Student: The target is the bacterial PTS system mannose-specific EIIAB component, with this sequence: MIGLVLITHGTLSQVLVETVSMIMGPQTDLTAITFSARESVETLRQKALDAIAPYRENGCLVMTDVLGGSATNICVELLKTDNIRVLTGVNLPMVMEAANHRNTTDVTALAQRSRDGAMRGIIDLKAFYEERMAKKKAPTA

The starting binder is an antibody Fv: VH: QVQLVQSGAEVKKPGASVKVSCKAFGYTSTVNIIHWVRQAPGQGLEWVGWIVLSGDKPKYAQKFQGRVTMTRDTSISTAYMELSRLRSDDTAVYYCARLEIKGPTLYLDVWGQGTMVTVSS VL: DIQMTQSPSSVSASVGDRVTIACRASQDIRFHLNWYQQRPGKAPQLLIYAAKRLQSGVPSRFSGSGSGTDFTLTINSLQPEDFATYYCQQSPTDATTFGGGTKLEIK

Where do they meet?

Tutor: The structures and binding effects, however plausible, are computed rather than measured. Numbering is sequential along each chain, with HC and LC marking the binder's heavy and light chains.

The target site runs from a helix bearing Glu18 and Met22, through a loop spanning Gly25 to Asp29, into a strand. HC Val31 and Ser54 rest against the helix, while HC Ile33, Trp50, Leu99 and Leu106 gather around target Pro26. LC His32 lies against target Thr28 and hydrogen-bonds to target Asp29, which also forms a salt bridge with LC Arg30. We compare each design with the best so far, the reference, beginning with this one.

Student: HC Val31→Tyr/HC Gly103→Lys/LC Arg30→Leu: good idea or bad idea for binding?

Tutor: Bad idea; predicted binding drops sharply. In the reference, HC Val31 in CDR-H1 contacts target Glu18 and Met22, HC Gly103 in CDR-H3 grazes target Leu30 and Thr31, and LC Arg30 in CDR-L1 meets target Met1 and Asp29. The variant cannot be placed reliably on the target. Leucine cannot keep the salt bridge, and the two larger side chains may crowd the site, but their effects cannot be separated.

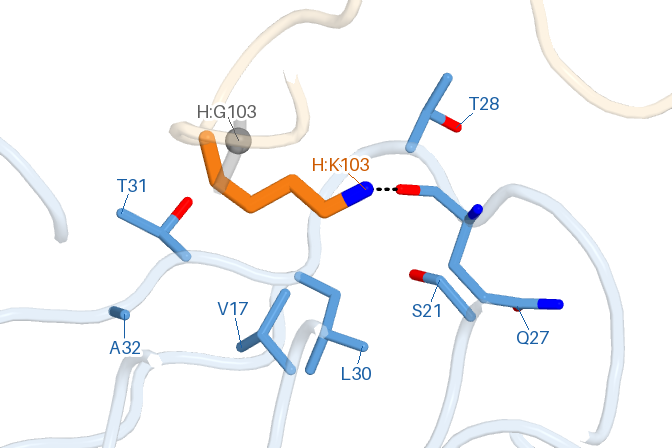
HC Gly103→Lys, with the old residue in gray, the new in orange and target residues, including Leu30 and Thr31, in blue. These views use one predicted model apiece and draw its polar contacts as dashes; only those that persist from model to model count as bonds in the text.

Student: If we introduce LC Ser91→Thr, should we expect the binder to improve?

Tutor: Yes, improvement is expected, and this becomes the reference. Either residue at this CDR-L3 position only brushes target Thr28. Nearby, however, LC Pro92 gains a backbone hydrogen bond to that threonine, and LC Asp94 settles against target Pro26. Meanwhile HC Ile101 loses target Glu18, and HC Lys102 loses target Gln14 and its backbone bond to target Ala32. Threonine's branched side chain may steady CDR-L3 in a shape that suits the target loop.

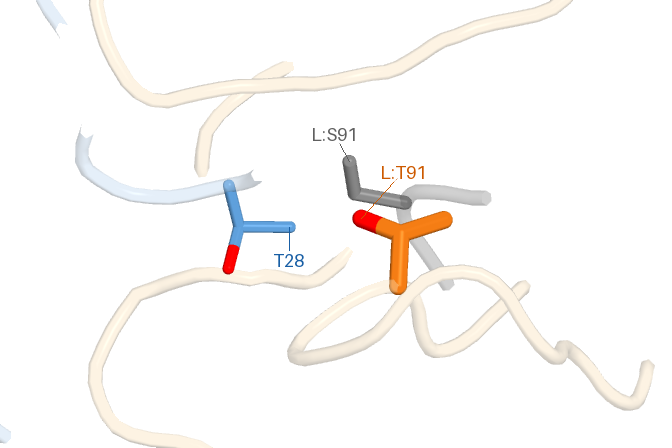
LC Ser91→Thr beside target Thr28.

Student: Is this binder improved by HC Pro104→Leu?

Tutor: It appears not; modelled binding is far worse. This CDR-H3 proline makes a backbone hydrogen bond with the backbone of target Asp29, whereas the leucine design has no dependable bound structure. Leucine has the same carbonyl to offer, so the loss may lie in the ring that restricts the loop's shape.

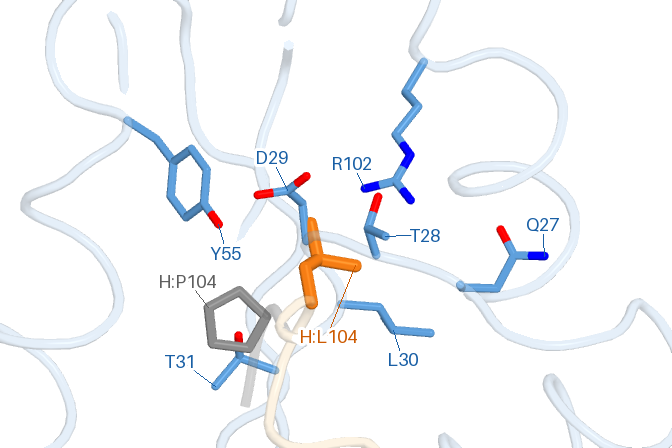
HC Pro104→Leu, laid onto the earlier design's pose, near target Asp29, Leu30 and Thr31.

Student: Does HC Leu106→Phe make this binder stickier to the target?

Tutor: No, it is predicted to be much less sticky. HC Leu106 in CDR-H3 nestles against target Pro26 and Thr28, and with phenylalanine no convincing complex emerges. Both are hydrophobic, which suggests that the larger, flat ring fits this space poorly.

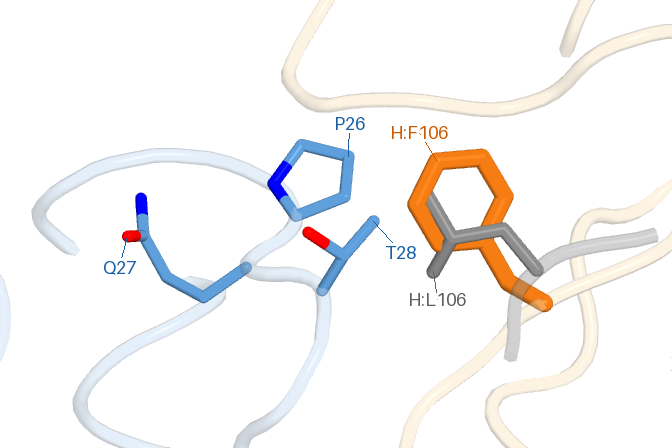
HC Leu106→Phe with target Pro26, Gln27 and Thr28.

Student: Tell me whether HC Pro104→Tyr leaves binding better or worse than the reference.

Tutor: Far worse, by prediction. Proline's backbone link to target Asp29 gives way to an uncertain placement. Tyrosine offers aromatic surface and a hydroxyl, but presumably neither replaces the constraint on CDR-H3.

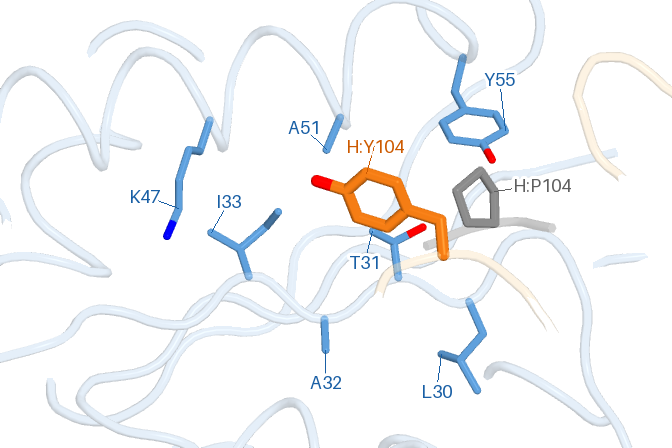
HC Pro104→Tyr near target Thr31, Ala51 and Tyr55.

Student: Predict the consequence of HC Gly55→Asp/LC Thr93→Arg for target engagement.

Tutor: Probably weaker engagement, so the reference stays. HC residue 55 in CDR-H2 only skims target Met22 before and after. LC Thr93 in CDR-L3 hardly reaches target Thr28, while arginine hydrogen-bonds to the backbone of target Met24 and Pro26 and lies along Pro26 and Gln27. HC Ile101 regains target Glu18, HC Lys102 regains target Ala32, and LC Phe31 meets target Tyr55.

Yet LC Pro92 loses its bond to target Thr28, and LC Asp94 leaves target Pro26. Those contacts may matter more than the gains, or the new aspartate may be costly beside a nonpolar methionine.

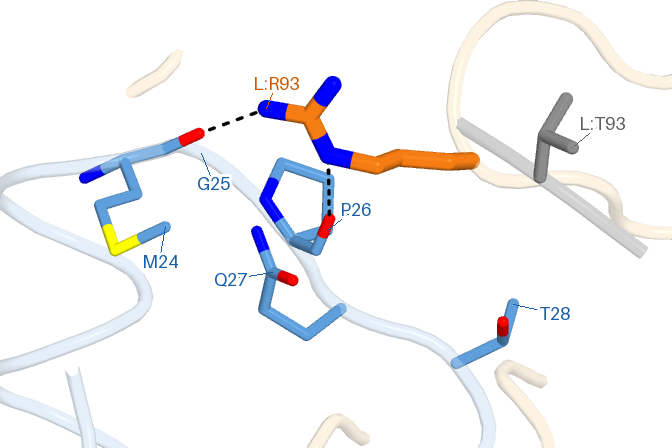
LC Thr93→Arg with target Met24 through Thr28.

Student: Is HC Pro104→Gln a good or bad idea for binding?

Tutor: A bad one; computed affinity falls steeply. No trustworthy arrangement remains in which to look for the backbone bond to target Asp29. A flexible polar side chain fares like the hydrophobic ones, again pointing to backbone shape.

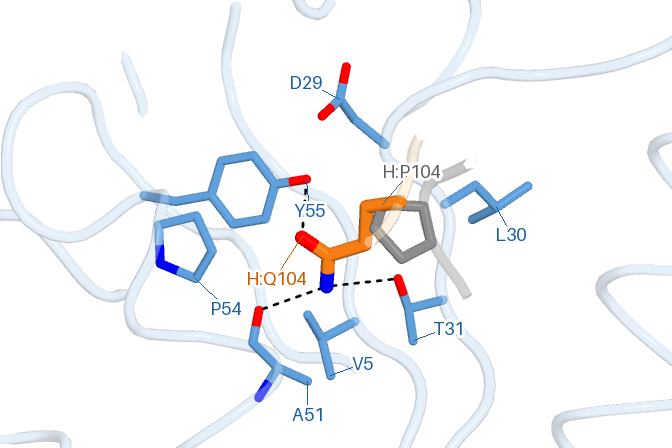
HC Pro104→Gln near target Asp29, Pro54 and Tyr55.

Student: With HC Ile33→Met/HC Lys57→Trp, should we expect improvement?

Tutor: No, expect a large decline. HC Ile33 in CDR-H1 presses against target Pro26, while HC Lys57 in CDR-H2 has no lasting target contact. The variant's contacts are too uncertain to read. Flexible methionine may cradle the proline less well than branched isoleucine, or bulky tryptophan may disturb CDR-H2.

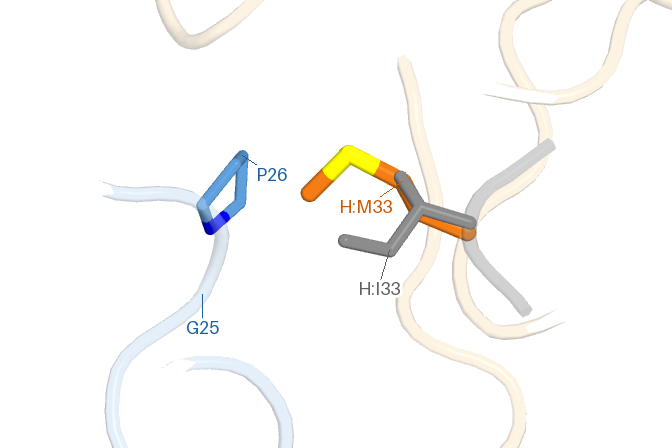
HC Ile33→Met, laid onto the earlier design's pose, beside target Gly25 and Pro26.

Student: Is the binder improved by HC Pro104→Arg?

Tutor: It appears not; predicted binding worsens greatly. A positive charge might seem suited to target Asp29, but proline's bond is to that residue's backbone, and the arginine design finds no clear docking position. Charge seems no substitute for loop geometry.

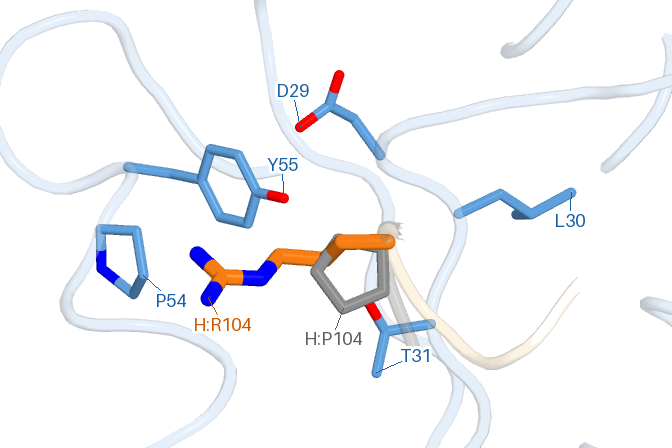
HC Pro104→Arg near target Asp29, Thr31 and Tyr55.

Student: Does HC Pro104→Leu/LC Thr93→Leu/LC Asp94→Met make it stickier?

Tutor: No, far less sticky in the prediction, with no reliable binding mode. In the reference, these residues respectively bond to target Asp29, graze target Thr28 and lean on target Pro26. HC Pro104→Leu is already damaging alone, so we learn only that the two hydrophobic CDR-L3 substitutions do not rescue it.

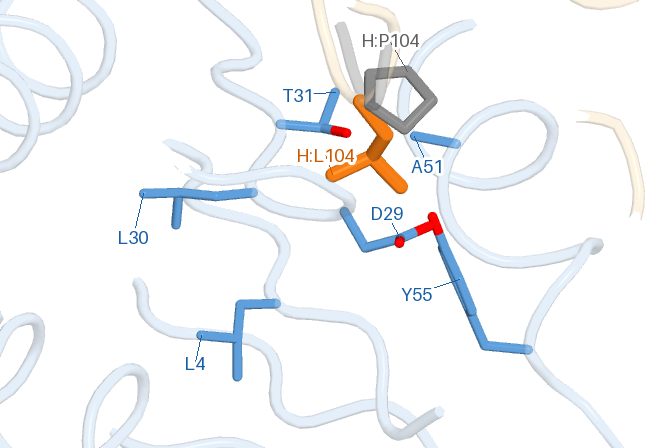
HC Pro104→Leu, laid onto the earlier design's pose, with target Asp29, Ala51 and Tyr55.

Student: Tell me whether HC Asn32→Leu/HC Gly55→Ala/HC Glu100→Lys binds better or worse than the reference.

Tutor: Better, as modelled, and all three carry forward. HC residues 32 in CDR-H1 and 100 in CDR-H3 make no persistent target contact before or after, and HC Ala55, like glycine, just brushes target Met22. The new contact is between HC Lys57 and target Met24. The substitutions may adjust the loops, and replacing glutamate with lysine may suit a site bearing acidic residues, but the contacts do not single out a cause.

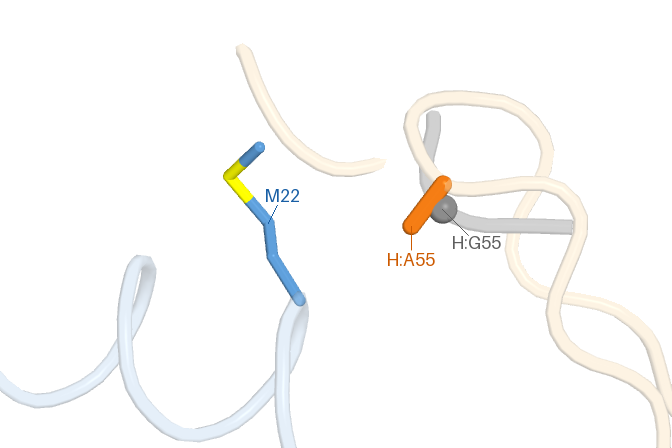
HC Gly55→Ala beside target Met22.

Student: Predict what HC Ser54→Asn/HC Pro58→Ala does to target engagement.

Tutor: Probably stronger engagement, making this the reference. Both sit in CDR-H2. HC Ser54 by now scarcely reaches target Met22, whereas the longer asparagine rests against it, and HC Val52 joins in. HC residue 58 has no steady target contact either way. Removing its proline may let the loop settle around the methionine, though the credit belongs to the pair.

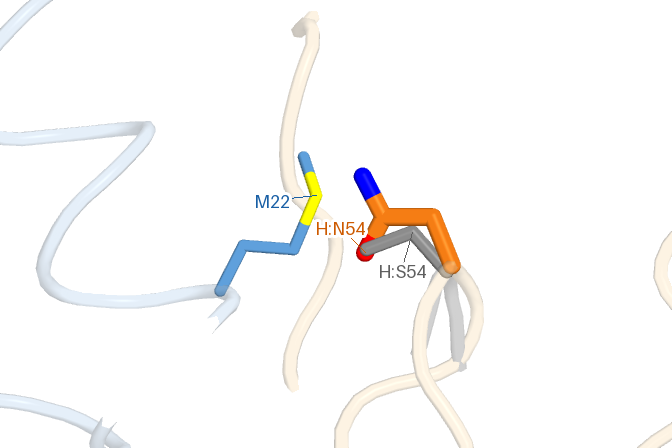
HC Ser54→Asn beside target Met22.

Student: HC Thr30→Leu: good idea or bad idea?

Tutor: Neither, really. Predicted binding holds about steady, and the reference keeps threonine. This CDR-H1 residue hydrogen-bonds to target Glu18. Leucine bonds to it through the backbone and lies against target Val15 and Glu18, while HC Val31 picks up target Ser21. The added packing may merely offset the loss of threonine's hydroxyl.

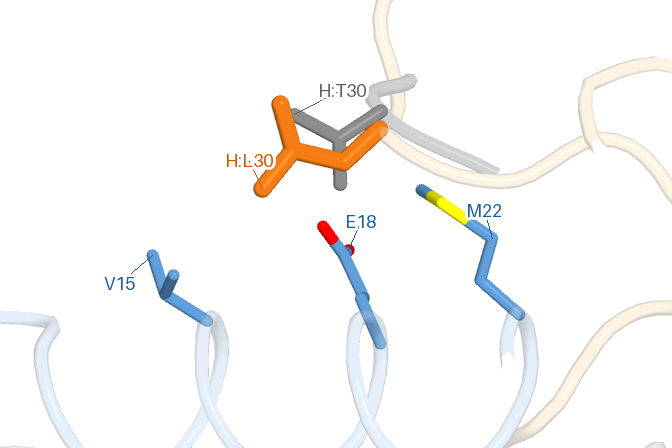
HC Thr30→Leu with target Val15, Glu18 and Met22.

Student: If we introduce HC Leu99→Tyr/LC His32→Ser, should the binder improve?

Tutor: No, expect a severe decline. HC Leu99 in CDR-H3 contacts target Pro26, and LC His32 in CDR-L1 engages target Thr28 and Asp29. The variant has no well-defined position on the target. Tyrosine may overfill the space by the proline, and serine may be too short for histidine's contacts; either could be responsible.

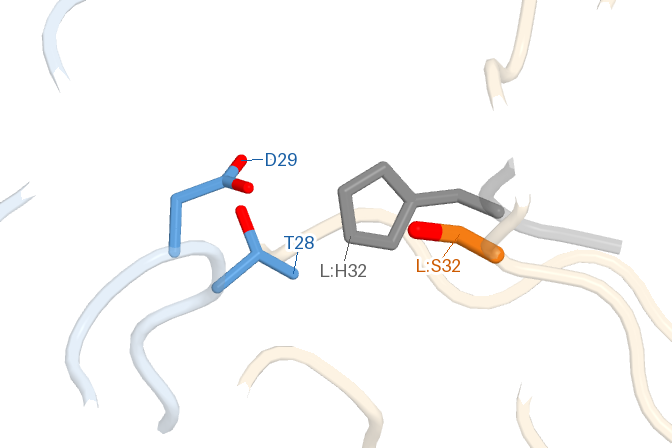
LC His32→Ser with target Thr28 and Asp29.

Student: Which design is best overall?

Tutor: The one combining LC Ser91→Thr with HC Asn32→Leu/Ser54→Asn/Gly55→Ala/Pro58→Ala/Glu100→Lys. It is predicted to bind far better than the start, with a confidently modelled interface.

Its sequence is: VH: QVQLVQSGAEVKKPGASVKVSCKAFGYTSTVLIIHWVRQAPGQGLEWVGWIVLNADKAKYAQKFQGRVTMTRDTSISTAYMELSRLRSDDTAVYYCARLKIKGPTLYLDVWGQGTMVTVSS VL: DIQMTQSPSSVSASVGDRVTIACRASQDIRFHLNWYQQRPGKAPQLLIYAAKRLQSGVPSRFSGSGSGTDFTLTINSLQPEDFATYYCQQTPTDATTFGGGTKLEIK

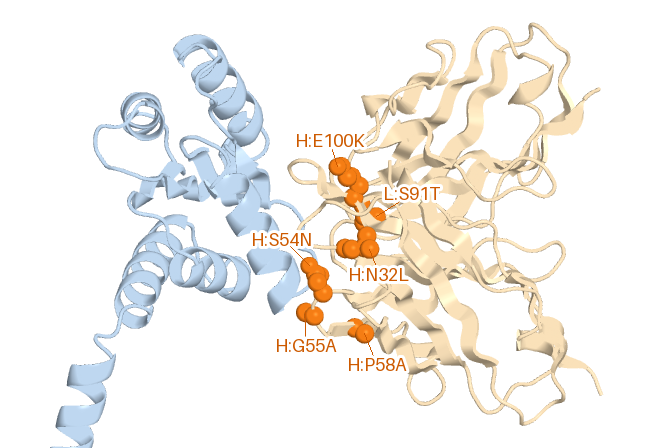
The whole final complex, with the target pale blue, the binder pale orange and side chains that differ from the start as orange spheres.

Student: What does this target want from a binder?

Tutor: The predictions favor a snug hydrophobic cradle for target Pro26, made of HC Ile33, Trp50, Leu99 and Leu106. At target Asp29, they favor the positive charge of LC Arg30, a hydrogen bond from LC His32 and the backbone of HC Pro104. Threonine at LC 91 seems to help LC Pro92 and Asp94 reach the target loop. On the helix, modestly sized HC Val52, Asn54 and Ala55 join HC Val31 around target Met22, HC Lys57 reaches target Met24, and either threonine or leucine at HC 30 serves target Glu18.

They disfavor replacing HC Pro104 or putting phenylalanine at HC 106. Less certainly, because those substitutions come in groups, they disfavor altering HC Ile33 or Leu99 or removing the LC partners of target Asp29. Extra contacts alone do not ensure better predicted binding; the gains come with the grip on the target loop preserved and its surroundings adjusted.